# Shaping a minibinder against an SOS-response transcriptional repressor

The starting design is an 88-residue minibinder that meets its target, an SOS-response transcriptional repressor, through helices 1, 3 and 4 and the loop before helix 3.

Target: MRNFKLKAFFTQNGIKLKDVAKDLKITESTFSQKINRKNGKDFTTREIKYLCEKYNLSSDNYFF

Starting design: SAKKLVLKILRKIFMFEVSGALKNLEALEVVGEDGTSVKIPKSVLKKIEKEDDFAAQKKIIYKWLLENFAKDNPEVRKVVEERLAELQ

Folding the sequences together gives this model.
């Protein structure tokens, strides 16, 4: 269930996860680990700020 | 409500961390709608700042709340325990 809301947002809006990874300047593997919370990985506050500003997301709803 | 207070704490930590101002605080005080007050000390804020990963930062906050705040606040305890379990 973790990150399902964010993944659903990208899918619903036709946003490719590889393109988001490129924008964050991380690898697709790192992005996959973060969005799926693999091995306790998550986005940094800088990355969260970027995503919320670019896609007009509520940080409360998608990250907190 | 307890959920609103926990979210307010996370929001304040996030905003100070993003701005780079977290390191300048001697403590972070958060007051809920019912007047419930939480004061997070500098020692905890320093631990949070050392982590780059937001889940790791949340875990520090939640563990501190369980140890230092939640015993007198069962609704907060429940919310924090649920959220901590989701991170693990």
């Amino acid at each position: 269930m973790r990150n399902f809301k964010l993944k659903a947002f990208f899918t619903q809006n036709g946003i490719k996860l590889k393109d988001v990874a490129k924008d964050l300047k991380i690898t697709e593997s790192t992005f996959s680990q973060k969005i799926n919370r693999k091995n306790g990985k998550d986005f940094t506050t800088r990355e969260i700020k970027y995503l919320c500003e670019k896609y007009n997301l509520s940080s409360d709803n998608y990250f907190f | 409500s307890a959920k609103k207070l926990v979210l307010k704490i996370l929001r304040k930590i996030f905003m100070f961390e993003v701005s780079g101002a977290l390191k300048n605080l001697e403590a972070l005080e958060v007051v809920g709608e019912d007047g419930t007050s939480v004061k997070i000390p500098k020692s905890v804020l320093k631990k949070i700042e050392k982590e780059d990963d937001f889940a790791a930062q949340k875990k520090i906050i939640y563990k501190w709340l369980l140890e230092n705040f939640a015993k007198d606040n069962p609704e907060v305890r429940k919310v924090v325990e649920e959220r901590l379990a989701e991170l693990q």

The binder's Leu7, Leu10, Arg11, Phe14 and Phe54 gather around target Phe64, with both phenylalanines also reaching target Thr45 and Ile48. The binder loop lies along target Lys41 and Asp42.

Every structure here is modelled, and every effect on binding comes from a computed score rather than a measurement. Each mutant carries swaps in the binder and is compared with the reference, the best design so far.

## The central patch and its rim

Problem: Arg11 forms a salt bridge with target Asp60 and touches Phe64, while Leu87 grazes target Arg37. What do R11N and L87S do?

Solution: The mutant ranks far worse, with no reliable bound structure. Losing the salt bridge is a plausible cause, though neither swap is tested alone.

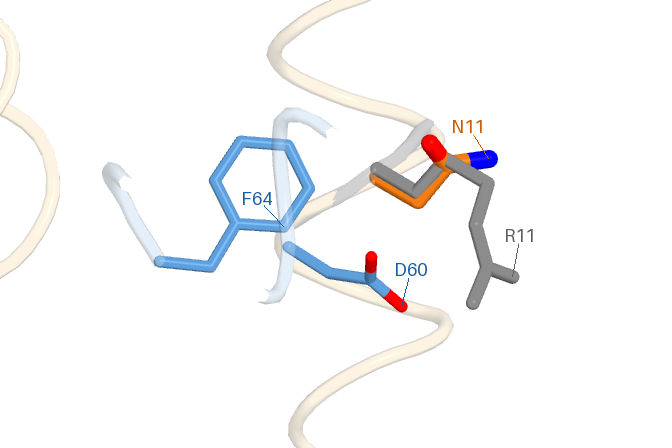
R11N near target Asp60 and Phe64, with the old side chain gray, the new one orange and target residues blue. In every panel, a dashed line is a polar contact in that particular model; the discussion ignores those that don't recur across predictions.

Problem: Phe54 shares a backbone hydrogen bond with target Phe43 and contacts Thr45, Ile48 and Phe64. How does F54L fare alongside L87G, at the edge by target Arg37?

Solution: Predicted binding is much weaker, and the binder's placement becomes uncertain. Leucine may underfill the ring's space, and glycine may loosen helix 4.

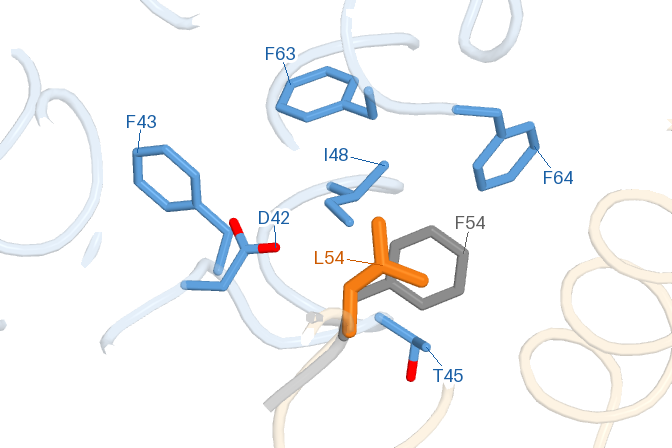
F54L among target Phe43, Thr45, Ile48 and Phe64.

Problem: Glu17 and Val18 rest against target Thr45, with Val18 also meeting target Lys49. What follows from E17Q and V18N?

Solution: The pair is expected to enhance affinity and becomes the reference. Both positions keep their contacts, and Asn18 adds hydrogen bonds to the target's Thr45 side chain and the backbone of Thr45 and Arg46. These bonds probably help, although binder Lys58 also gains contact with target Phe64.

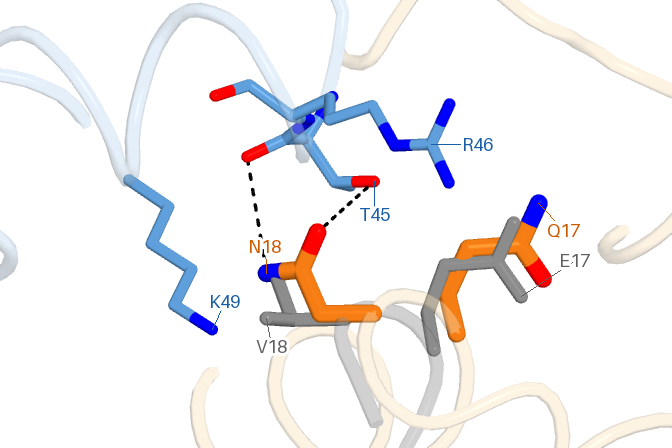
V18N and E17Q beside target Thr45, Arg46 and Lys49.

Problem: Phe14 spans target Thr45, Ile48, Lys49 and Phe64, whereas Glu86 only brushes target Met1. What happens with F14N and E86I?

Solution: The predicted loss is large, and no dependable complex emerges. Small, polar asparagine likely cannot cover this largely nonpolar patch.

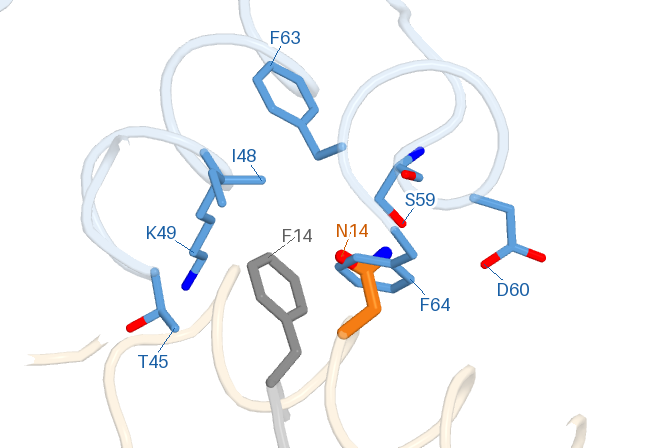
F14N laid onto the earlier design's pose, near target Thr45, Ile48, Lys49 and Phe64.

Problem: Leu7 and Leu10 both lean on target Phe64. How do L7H and L10F compare?

Solution: They are far inferior by the score, leaving the binding arrangement unresolved. Histidine's polarity or phenylalanine's bulk could spoil a close fit.

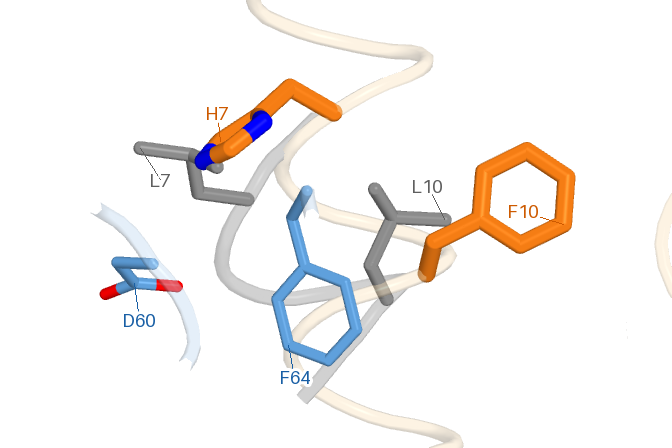
L7H and L10F near target Asp60 and Phe64.

Problem: Asn18 hydrogen-bonds to target Thr45 and Arg46, and Arg83 to the backbone of target Phe64. What comes of N18Q with R83M?

Solution: This mutant ranks far worse and cannot be placed with confidence. Glutamine may be too long for asparagine's bonds, while methionine's side chain cannot donate a hydrogen bond.

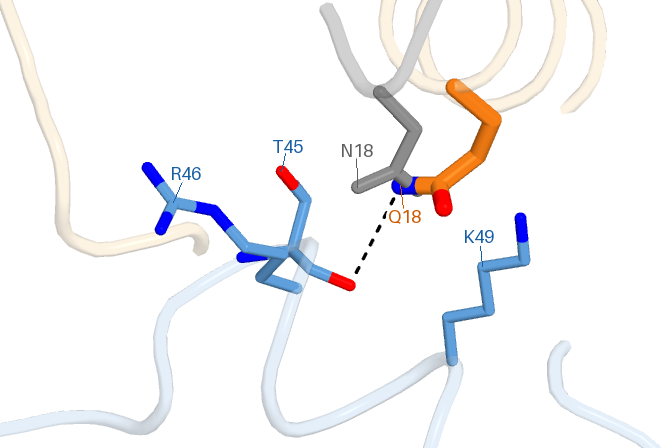
N18Q beside target Thr45, Arg46 and Lys49.

## The binder loop and the surface around target Thr45

Problem: Asp52 touches target Thr44, while Asp53 contacts target Lys41 and bonds to the backbone of Asp42. What is the effect of D52E and D53F?

Solution: Predicted binding is stronger, and both swaps enter the reference. Glu52 still meets target Thr44, while Phe53 gives up the hydrogen bond and lies across target Gly40, Lys41 and Asp42. Broader packing or less repulsion from Asp42 might contribute, but so might the longer Glu52.

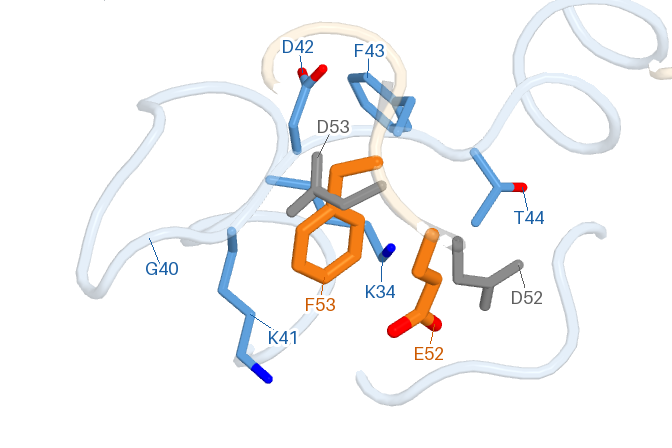
D53F and D52E along target Gly40, Lys41, Asp42 and Thr44.

Problem: Gln17 contacts target Thr45, and Glu86 now rests on target Met1. Where do Q17R and E86D lead?

Solution: The ranking hardly moves, so the reference stays. Arg17 keeps the Thr45 contact, and Asp86 only skims target Met1 and Arg37. Both positions seem tolerant.

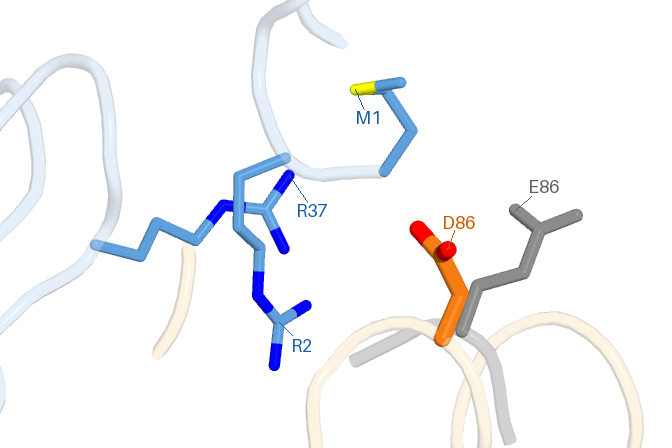
E86D near target Met1, Arg2 and Arg37.

Problem: Asn18 bonds to target Thr45 and Arg46, while Gln88 scarcely reaches target Met1. What do N18Y and Q88Y bring?

Solution: They are expected to reduce affinity sharply. Tyr18 touches target Thr45 and Lys49 without asparagine's hydrogen bonds, and Tyr88 finds no lasting partner. The missing bonds are the likelier cause.

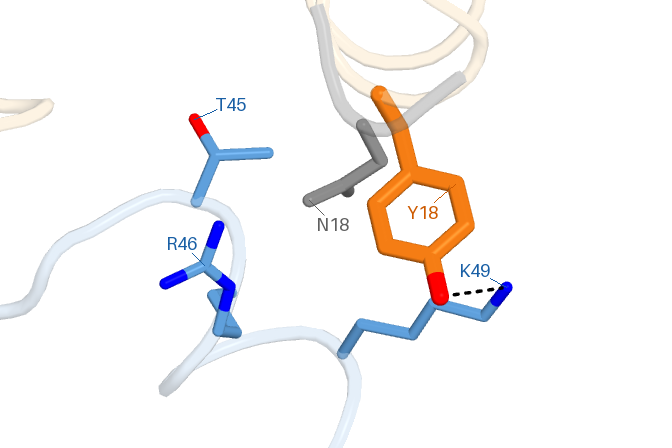
N18Y beside target Thr45, Arg46 and Lys49.

Problem: Arg11 pairs with target Asp60, and Phe53 covers target Gly40 through Asp42. How does a mutant with R11W and F53N rank?

Solution: It ranks far worse. Trp11 retains contact with target Phe64 but loses the salt bridge, while Asn53 bonds to target Gly40's backbone and touches Asp42. As with R11N, removing the positive charge may be costly.

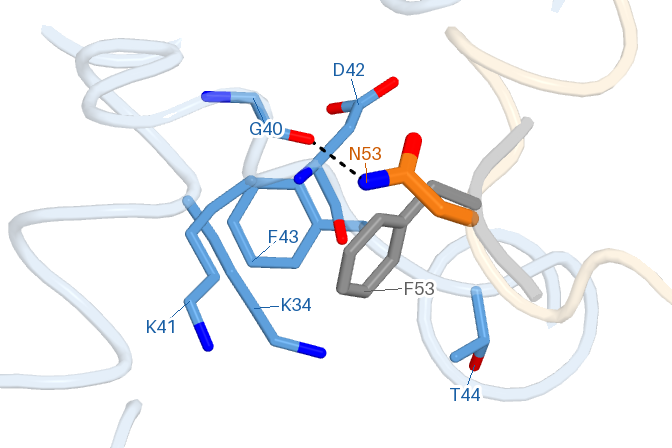
F53N along target Gly40, Lys41 and Asp42.

Problem: What if N18E replaces the asparagine bonded to target Thr45 and Arg46, and E86I the glutamate against target Met1?

Solution: The result is a predicted loss. Glu18 forms a salt bridge with target Lys49, and Ile86 makes only faint contacts. The new charge pair apparently does not make up for asparagine's hydrogen bonds.

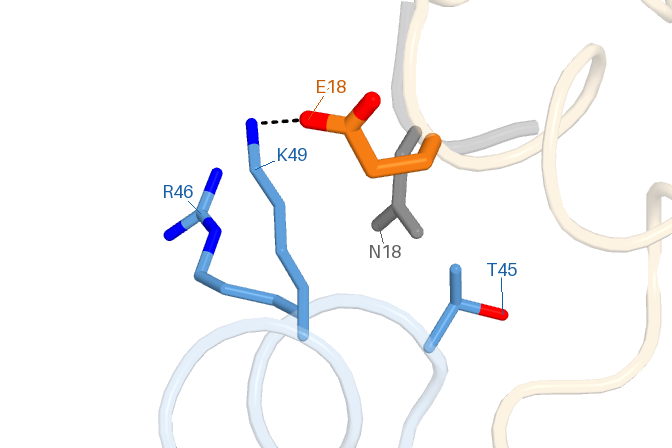
N18E beside target Thr45, Arg46 and Lys49.

Problem: Phe53 lines target Gly40 through Asp42, and Phe54 nestles against target Thr45, Ile48 and Phe64. What results from F53S and F54I?

Solution: Predicted binding is far weaker, with no trustworthy placement. Together with F54L, this suggests that branched aliphatic side chains substitute poorly for the ring at position 54.

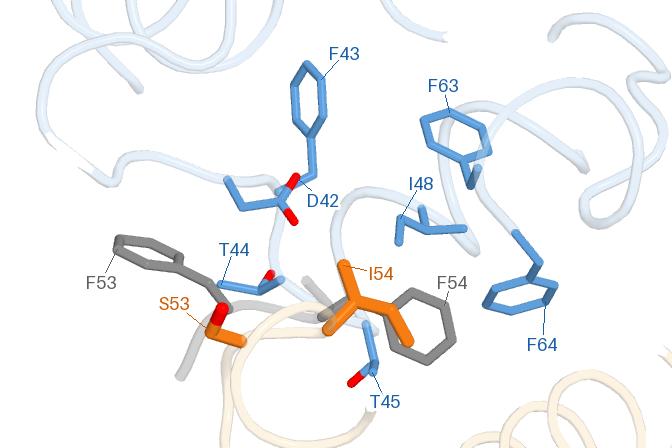
F54I and F53S near target Asp42, Phe43, Thr45, Ile48 and Phe64.

Problem: Ser37, on strand 2, has no persistent target partner, while Phe53 lies over target Gly40 through Asp42. What do S37T and F53D change?

Solution: The mutant is level by the score and is not kept. Thr37 stays out of contact, and Asp53 restores the bond to target Asp42's backbone. This cautions against crediting Phe53 alone for the earlier gain.

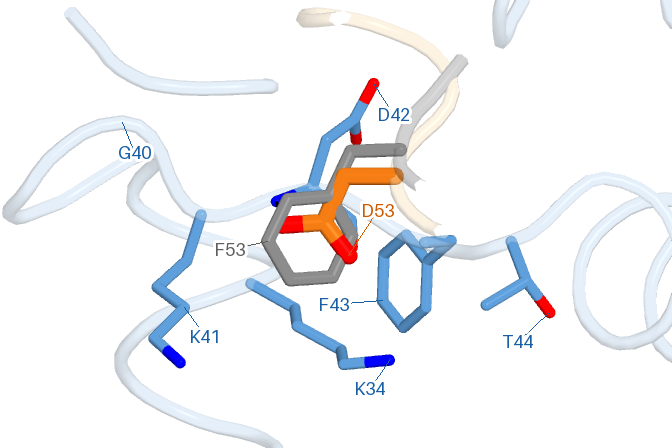
F53D along target Gly40, Lys41 and Asp42.

## Helix 4 and the ends of the target chain

Problem: Glu86 meets target Met1, and Leu87 brushes target Arg37. How do E86V and L87Q fare?

Solution: Predicted binding is essentially unchanged, and the reference stands. Val86 loses regular contact and Gln87 still grazes Arg37, suggesting that these side chains contribute little.

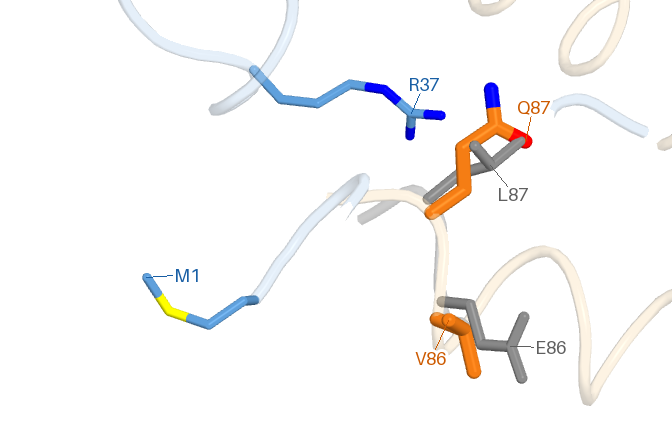
E86V and L87Q near target Met1 and Arg37.

Problem: Phe14 sits against target Ile48, Phe64 and their neighbours, and Arg83 bonds to Phe64's backbone. What happens with F14Y and R83E?

Solution: A large predicted loss follows, without a convincing bound model. Tyrosine's hydroxyl may not fit the patch, and glutamate cannot replace arginine as a hydrogen-bond donor.

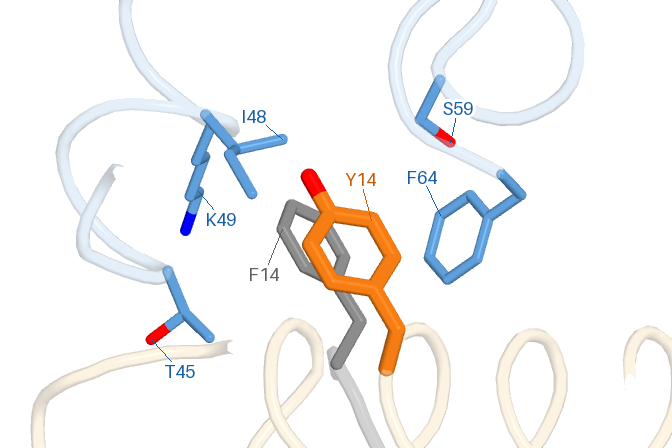
F14Y among target Thr45, Ile48, Lys49 and Phe64.

Problem: Ala55 touches target Asp42 and bonds to it through the binder backbone, while Arg83 holds target Phe64's backbone. What about A55Y with R83Y?

Solution: The mutant is inferior by the score. Tyr55 preserves alanine's interactions, but Tyr83 no longer engages the target, which points toward position 83 as the cause.

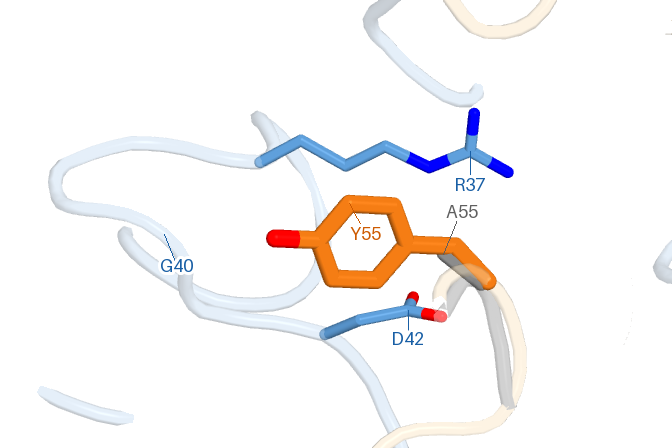
A55Y near target Arg37, Gly40 and Asp42.

Problem: With Arg83 bonded to target Phe64 and Glu86 against target Met1, what do R83L and E86L do?

Solution: They are expected to reduce affinity. Leu86 still meets Met1, but Leu83 and binder Leu7 both lose target Phe64. Arginine's hydrogen bond again appears useful.

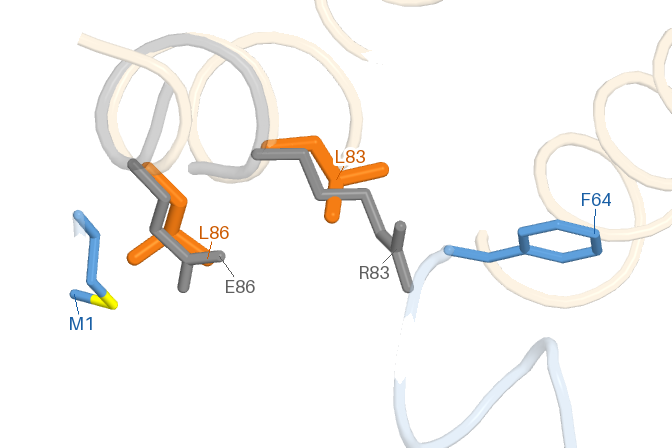
E86L and R83L near target Met1 and Phe64.

## Helix 3 and the outskirts of the interface

Problem: Glu52 contacts target Thr44, and Gln57 just reaches target Thr45. How do E52L and Q57L compare?

Solution: They rank far worse. Leu52 gains a backbone hydrogen bond with Thr45 and Leu57 remains marginal, while binder Phe53 leaves target Gly40 and Lys41. The loop may have shifted, but these mixed changes do not clearly explain so large a loss.

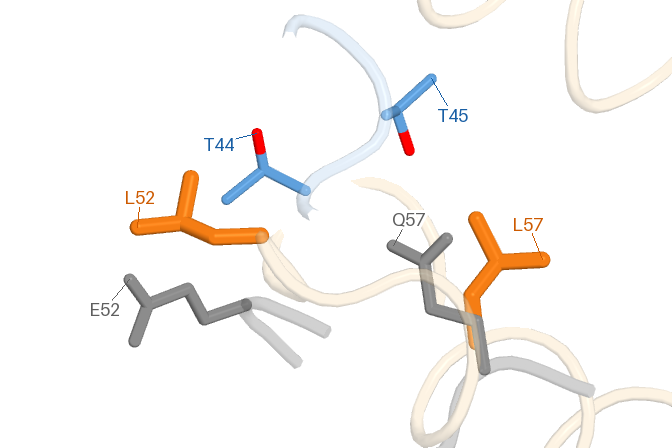
E52L and Q57L beside target Thr44 and Thr45.

Problem: Neither Met15 in helix 1 nor Lys63 in helix 3 consistently touches the target. What follows from M15D and K63E?

Solution: The mutant is superior by the score and becomes the reference. Neither new residue makes lasting contact, but binder Arg11 gains a hydrogen bond to target Ser59, and binder Gln88 a backbone bond with target Met1. Added negative charge may suit the lysine-rich target, though direct contacts at the swapped positions offer no explanation.

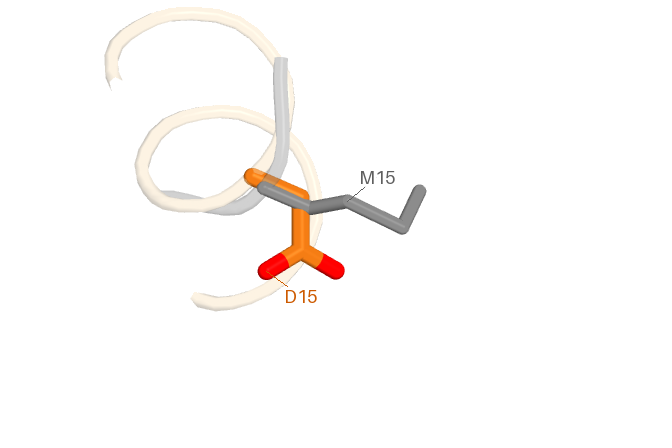
M15D, with no target residue close enough to be drawn.

## The whole interface

The best design carries M15D, E17Q, V18N, D52E, D53F and K63E. It ranks far better than the start, and its interface is confidently predicted.

Final design: SAKKLVLKILRKIFDFQNSGALKNLEALEVVGEDGTSVKIPKSVLKKIEKEEFFAAQKKIIYEWLLENFAKDNPEVRKVVEERLAELQ

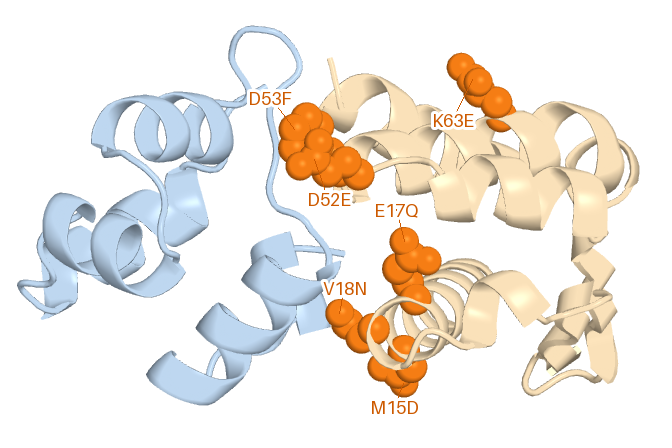
The final complex, with the target pale blue, the binder pale orange and side chains that differ from the start as orange spheres.

The predictions favor a nonpolar core around target Ile48 and Phe64, built from phenylalanines at binder positions 14 and 54 and leucines at 7 and 10. Around it they favor specific polar partners: Arg11 for target Asp60, Asn18 for target Thr45 and Arg46, and Arg83 for the backbone of target Phe64. Because the swaps come in pairs, these individual roles remain inferences.

Binder positions 17, 86 and 87 appear more permissive, and 53 accepts phenylalanine or aspartate. Acidic residues at 15, 52 and 63 belong to the favored combination. The predictions argue against reshaping the core side chains or making them polar, enlarging Asn18, removing either of those arginines, or placing leucines at both 52 and 57.